# Changing a nanobody against a bacterial acetyltransferase, one residue at a time

The target is a bacterial GNAT family acetyltransferase: MEIRDVTSADIPAAVILWSRVGLTRPWNPPETDLQRALDGPTSTVLGAFDGERGLVGTAMVGHDGHRGWIYYLAVDSGHRSTGLGRQLMAAAETWLRAEGAVKVQLMIRSGNDAVLGFYDHLGYEDSDVQVRSKWLDR

The starting binder is a 117-residue nanobody: QVQLQESGGGLVQPGGSLRLSCAASGFTFSLRKMRWYRQAPGEEREFVAFINSSGSATNYADSVKGRFTISRDNGKNTLYLQMNSLKPEDTAVYFCVAEDPLRGYSWGQGTQVTVSS

Folding the sequences together gives this model.
Amino acid sequence: MEIRDVTSADIPAAVILWSRVGLTRPWNPPETDLQRALDGPTSTVLGAFDGERGLVGTAMVGHDGHRGWIYYLAVDSGHRSTGLGRQLMAAAETWLRAEGAVKVQLMIRSGNDAVLGFYDHLGYEDSDVQVRSKWLDR
Amino acid sequence: QVQLQESGGGLVQPGGSLRLSCAASGFTFSLRKMRWYRQAPGEEREFVAFINSSGSATNYADSVKGRFTISRDNGKNTLYLQMNSLKPEDTAVYFCVAEDPLRGYSWGQGTQVTVSS
Repeated sequence: MEIRDVTSADIPAAVILWSRVGLTRPWNPPETDLQRALDGPTSTVLGAFDGERGLVGTAMVGHDGHRGWIYYLAVDSGHRSTGLGRQLMAAAETWLRAEGAVKVQLMIRSGNDAVLGFYDHLGYEDSDVQVRSKWLDR
Repeated sequence: QVQLQESGGGLVQPGGSLRLSCAASGFTFSLRKMRWYRQAPGEEREFVAFINSSGSATNYADSVKGRFTISRDNGKNTLYLQMNSLKPEDTAVYFCVAEDPLRGYSWGQGTQVTVSS
């Protein structure tokens, strides 16, 4: 298993993986987000590559001068329970430490309680905040 | 084993130019994002420039925008920094940096740039 940056050539595979695991919506196409994350110095997308199966996991990671953030943590269904999610989170945290971040955050969609234990085990705590959002292009 | 070897530093007068090179080995250079950092005496290391794996996207610290250009030659496994209109404030050791998601950043040994009349 090799963990490295996703490249522009890997974008189609990443989008397929994200669709398969339920991380994408029709009104929020991910290709632009991927390319932006790859093209700047404050973000990247990490990929896990199986030599025979290709891209089997991702984590998008970045920082905004205040906090680190992780998005699009995805693991192919055939690699669940192998520790790959933990490896991707560890790589993202290593990347953020190298960038000087001291705290990382992520969001968990309401009703996705199955992943709470995973993040709890990695030391992620409830931030005791509400997330509010507004679309700037509607 | 990742190896990064910078060269091209030296003494230059204000307004002058230098071109730094970084020879890379021990990893697949064309798949890695690369950066230049610098460190002036008594200061912390400072971001200078970023380039994505293909070379199609770049970013710069505000202090060097318009004067410095980062580039790469993936056929030669070499990263470059063209430094124009140099100022005394650019005096520093310049480091080539490769991203390693498992081990953090890999750093070269650095090359000294001194801008002085």

The site in question takes in the target's N-terminal strand, the stretch from Ala37 to Leu46, and the helix face from Ala91 to Glu99. Numbering runs sequentially along each chain, with no antibody scheme. All structures and binding effects here are computed, and none is measured.

## 1. Binder position 57

Does histidine in place of Ala57 make the nanobody a weaker binder? Yes, it is predicted to be weaker. The nanobody has no reliable placement on the target with or without this CDR2 change, so contacts cannot say why.

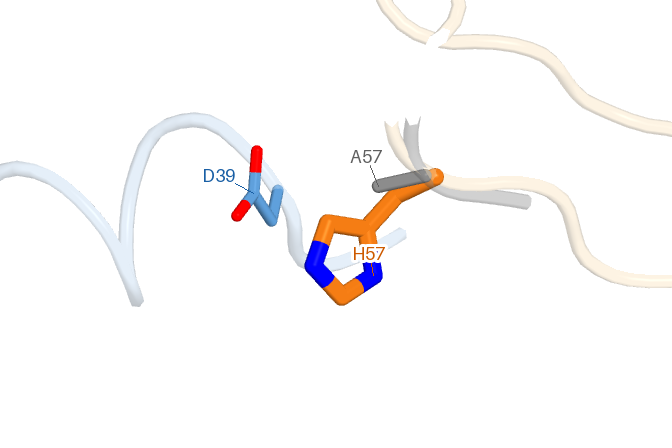
Histidine (orange) in place of Ala57 (gray), with target Asp39 (blue). The close-ups each come from a single predicted structure, whose polar contacts are dashed; the discussion ignores those that don't recur across predictions.

## 2. Binder position 33

Is binding impaired by asparagine in place of Lys33? Yes, predicted binding suffers. CDR1 gives up a positive charge, but the docking is too uncertain to identify a lost partner.

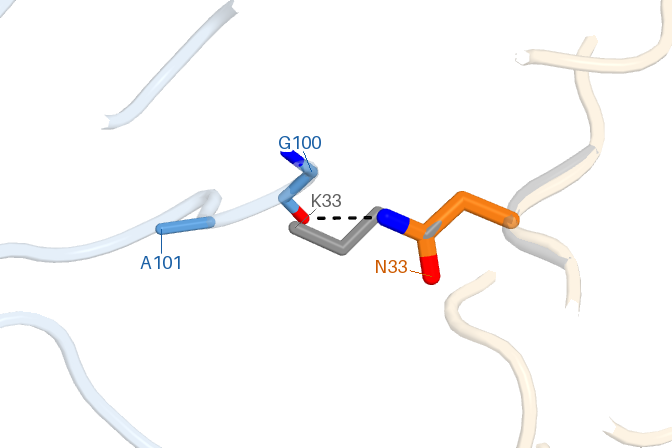
Asparagine in place of Lys33, with the old binder overlaid on the new pose by target Gly100 and Ala101.

## 3. Binder position 33

Does alanine in place of Lys33 raise affinity, lower it or leave it alone? It lowers predicted affinity. Both charge and reach are gone, though again there are no dependable contacts to compare.

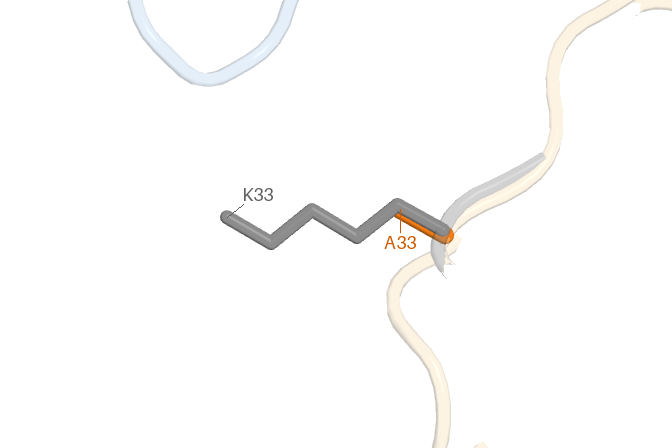
Alanine in place of Lys33, with the old binder overlaid on the new pose.

## 4. Binder position 103

Does tryptophan in place of Arg103 weaken the binder? Yes, in the model it does. This CDR3 change trades charge for aromatic bulk, and the binding geometry stays unresolved.

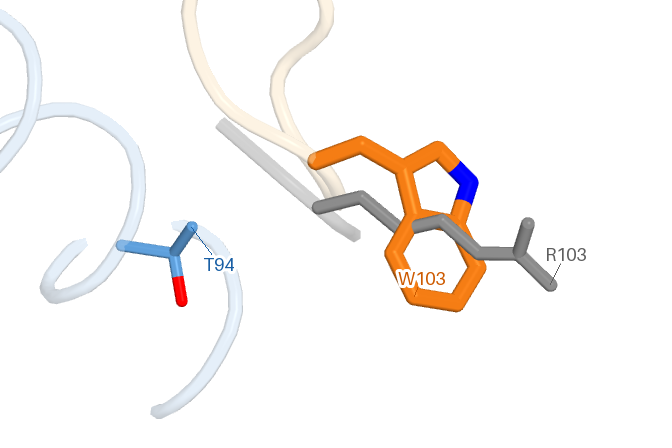
Tryptophan in place of Arg103, with target Thr94.

## 5. Binder position 52

Is binding impaired by arginine in place of Asn52? Yes, it is predicted to be. A long cation replaces a short amide in CDR2, with no trustworthy structure to explain the loss.

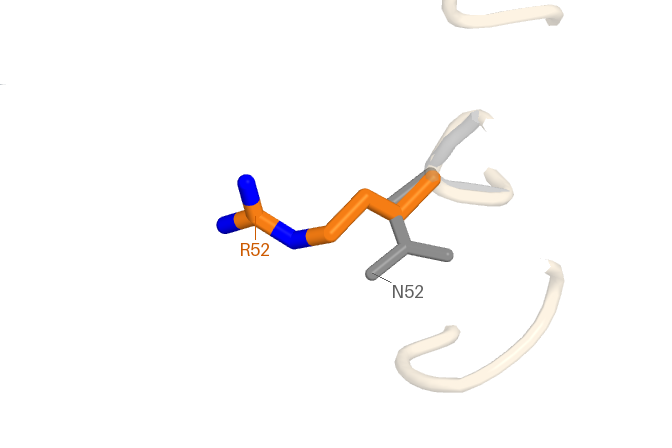
Arginine in place of Asn52, with the old binder overlaid on the new pose.

## 6. Binder position 52

Is glutamate in place of Asn52 affinity-enhancing, affinity-reducing or neutral? Affinity-reducing, by prediction. The placement is still uncertain and neither charge helps here, so the starting design remains the running best.

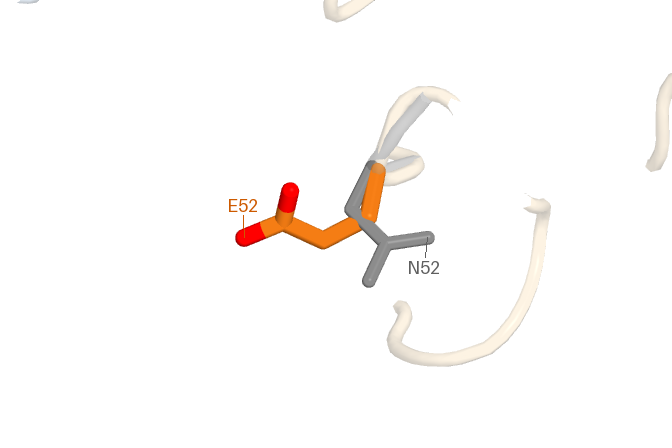
Glutamate in place of Asn52, with the old binder overlaid on the new pose.

## 7. Binder position 54

Does aspartate in place of Ser54 make a weaker binder? No, it is predicted to make a stronger one, and this mutant becomes the running best. The nanobody now has a definite placement, yet Asp54, in CDR2, keeps no consistent contact with the target. The benefit may be indirect, perhaps through loop shape or overall charge.

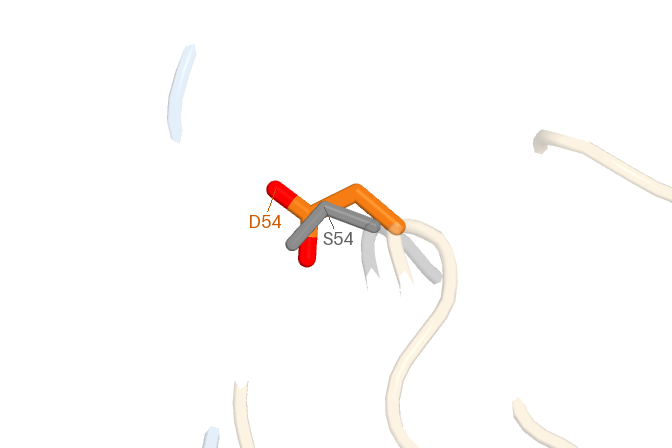
Aspartate in place of Ser54.

## 8. Binder position 50

Is binding impaired by valine in place of Phe50? Yes, predicted binding falls sharply. In the running best, this CDR2 ring lies against target Asp39, Gly40 and Pro41. Valine is probably too short to cover that turn, and the mutant no longer docks reliably.

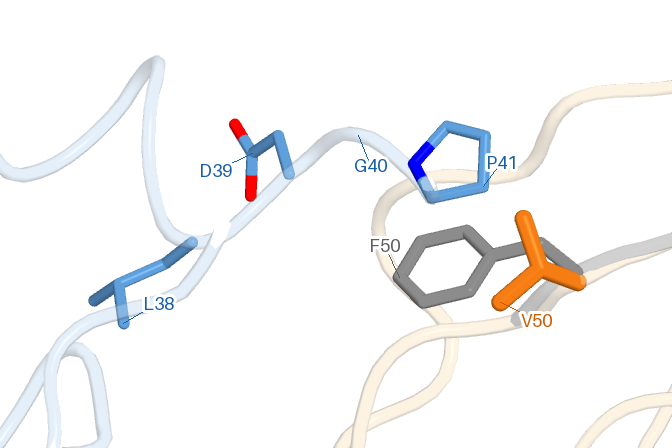
Valine in place of Phe50, overlaid on the earlier pose with target Leu38 through Pro41.

## 9. Binder position 50

Does leucine in place of Phe50 raise affinity, lower it or leave it alone? It greatly lowers predicted affinity, and the placement again becomes uncertain. Leucine is larger than valine and still hydrophobic, which suggests that the target's Gly40 and Pro41 call for a broad, flat ring.

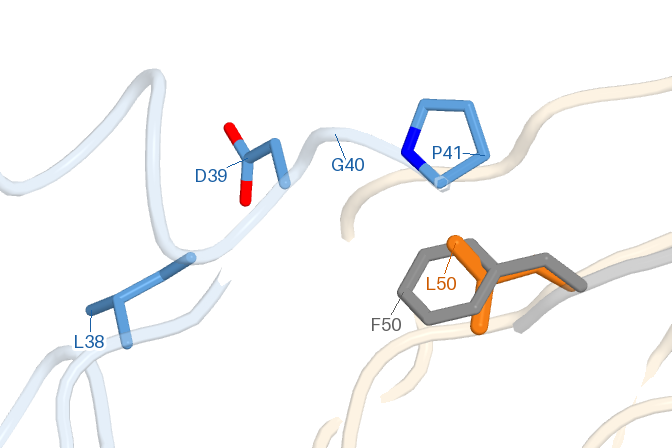
Leucine in place of Phe50, with target Leu38 through Pro41.

## 10. Binder position 102

Does tyrosine in place of Leu102 weaken the binder? No, it strengthens modelled binding. The CDR3 leucine rests against target Ile3, and tyrosine keeps that contact while adding a hydrogen bond to the Ile3 backbone. That bond plausibly accounts for the gain. Tyr102 joins Asp54 in the running best.

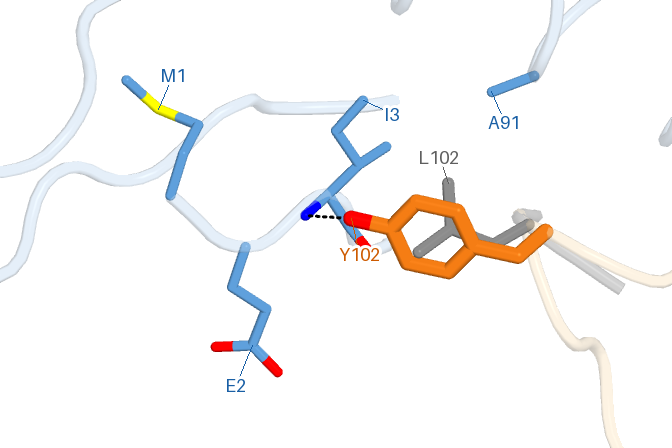
Tyrosine in place of Leu102, with target Met1, Glu2, Ile3 and Ala91.

## 11. Binder position 33

Is binding impaired by glutamate in place of Lys33? Yes, severely, according to the prediction. In the running best, lysine touches target Leu38 and hydrogen-bonds to Thr44 and the backbones of Leu38 and Ser43. A carboxylate cannot donate hydrogen bonds to backbone carbonyls, which may be why this mutant finds no convincing fit.

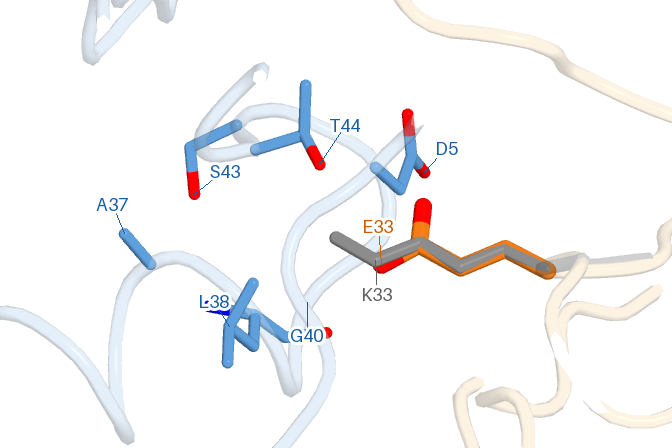
Glutamate in place of Lys33, overlaid on the earlier pose with target Asp5, Leu38, Ser43 and Thr44.

## 12. Binder position 52

With Asp54 and Tyr102 now in the binder, does arginine in place of Asn52 enhance affinity, reduce it or do neither? It reduces predicted affinity steeply. Asparagine hydrogen-bonds to target Asp39, whereas the mutant has no dependable docking. Arginine could in principle pair with an aspartate, but it may be too long for this gap.

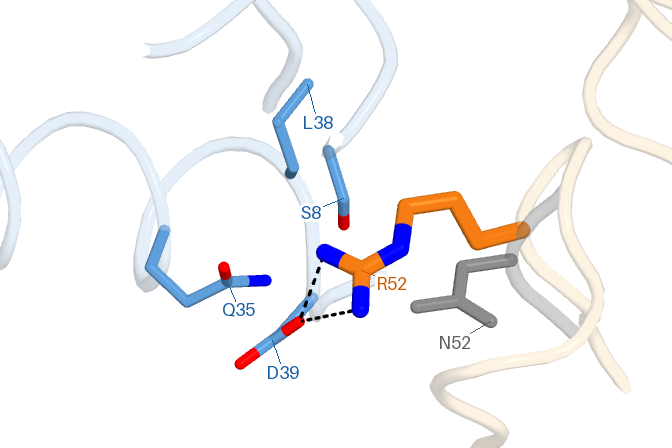
Arginine in place of Asn52, with target Ser8, Gln35, Leu38 and Asp39.

## 13. Binder position 33

Does arginine in place of Lys33 make a weaker binder? No, a far stronger one is predicted. Arginine keeps lysine's hydrogen bonds to target Thr44 and the Leu38 and Ser43 backbones, adding another to the Gly40 backbone and a salt bridge with Asp5. Its packing shifts from Leu38 to Asp5 and Thr44.

The broad guanidinium group seems to reach acceptors that lysine's amine cannot. A need for a long, positive donor would also fit the losses with asparagine, alanine and glutamate. Arg33 is carried into the running best.

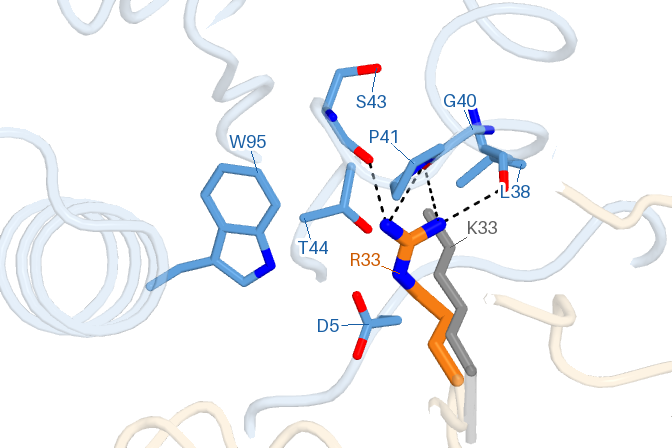
Arginine in place of Lys33, with target Asp5, Leu38, Gly40, Ser43 and Thr44.

## 14. Binder position 59

Is binding impaired by tyrosine in place of Asn59? No, predicted binding is about the same. Either side chain at this CDR2 position leans on target Pro41, and the ring finds no new partner. The running best keeps asparagine.

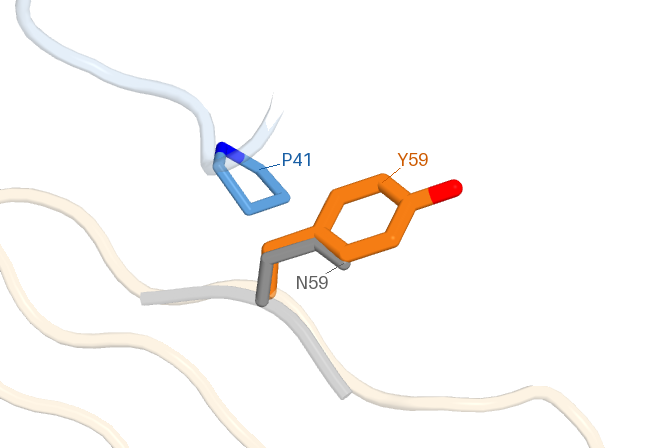
Tyrosine in place of Asn59, with target Pro41.

## 15. Binder position 100

Is histidine in place of Asp100 affinity-enhancing, affinity-reducing or neutral? Strongly affinity-reducing, in the model. Aspartate only grazes target Thr94, and histidine makes no lasting contact. However, binder Tyr102 also loses its hydrogen bond to the target's Ile3 backbone, suggesting that Asp100 helps hold CDR3 in shape.

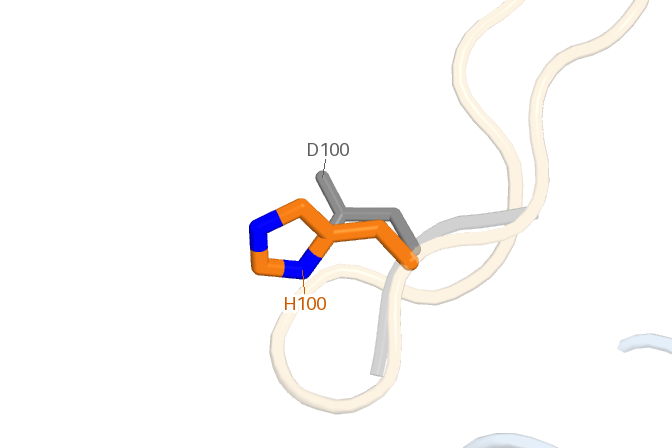
Histidine in place of Asp100.

## 16. Binder position 101

Does isoleucine in place of Pro101 weaken the binder? Yes, predicted binding is much weaker. Proline sits against target Ile3, while isoleucine also reaches Arg4, Leu46 and Ala91, so the contacts alone do not explain the drop. Proline's rigid backbone may matter more to CDR3 than the extra packing.

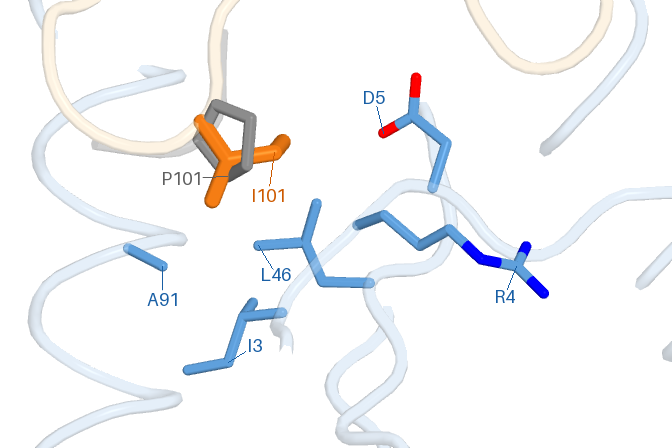
Isoleucine in place of Pro101, with target Ile3, Arg4, Asp5, Leu46 and Ala91.

## What this target wants

The best design combines Arg33, Asp54 and Tyr102, and is predicted to bind far better than the start: QVQLQESGGGLVQPGGSLRLSCAASGFTFSLRRMRWYRQAPGEEREFVAFINSDGSATNYADSVKGRFTISRDNGKNTLYLQMNSLKPEDTAVYFCVAEDPYRGYSWGQGTQVTVSS

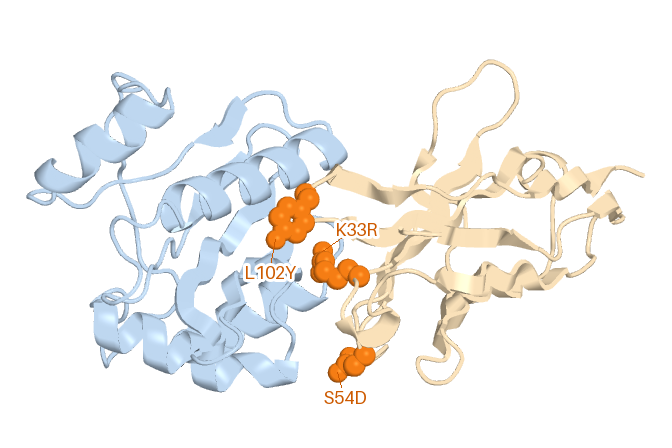
The final complex, with the target pale blue, the binder pale orange and the changed side chains as orange spheres.

The predictions favor a long, positive hydrogen-bond donor at binder position 33, where arginine ties target Asp5 and Thr44 to the backbone between Leu38 and Ser43. In CDR2 they favor an aromatic ring at 50, over the target's Asp39 to Pro41 turn, and a short amide at 52, facing Asp39. In CDR3 they prefer proline at 101 and tyrosine at 102, both against target Ile3. Aspartates at 54 and 100 appear to help indirectly, while 59 accepts asparagine or tyrosine.

Untested positions round out the modelled interface. Binder Arg35 and Phe47 meet target Pro41, and the target's Glu99 forms a salt bridge with binder Arg35 and a hydrogen bond with binder Tyr105.

The predictions argue against removing the positive charge at 33, using a smaller aliphatic residue at 50, or putting a long, charged one at 52. They also disfavor histidine at 57 or 100, tryptophan at 103, and trading the proline at 101 for isoleucine, even though it touches more of the target.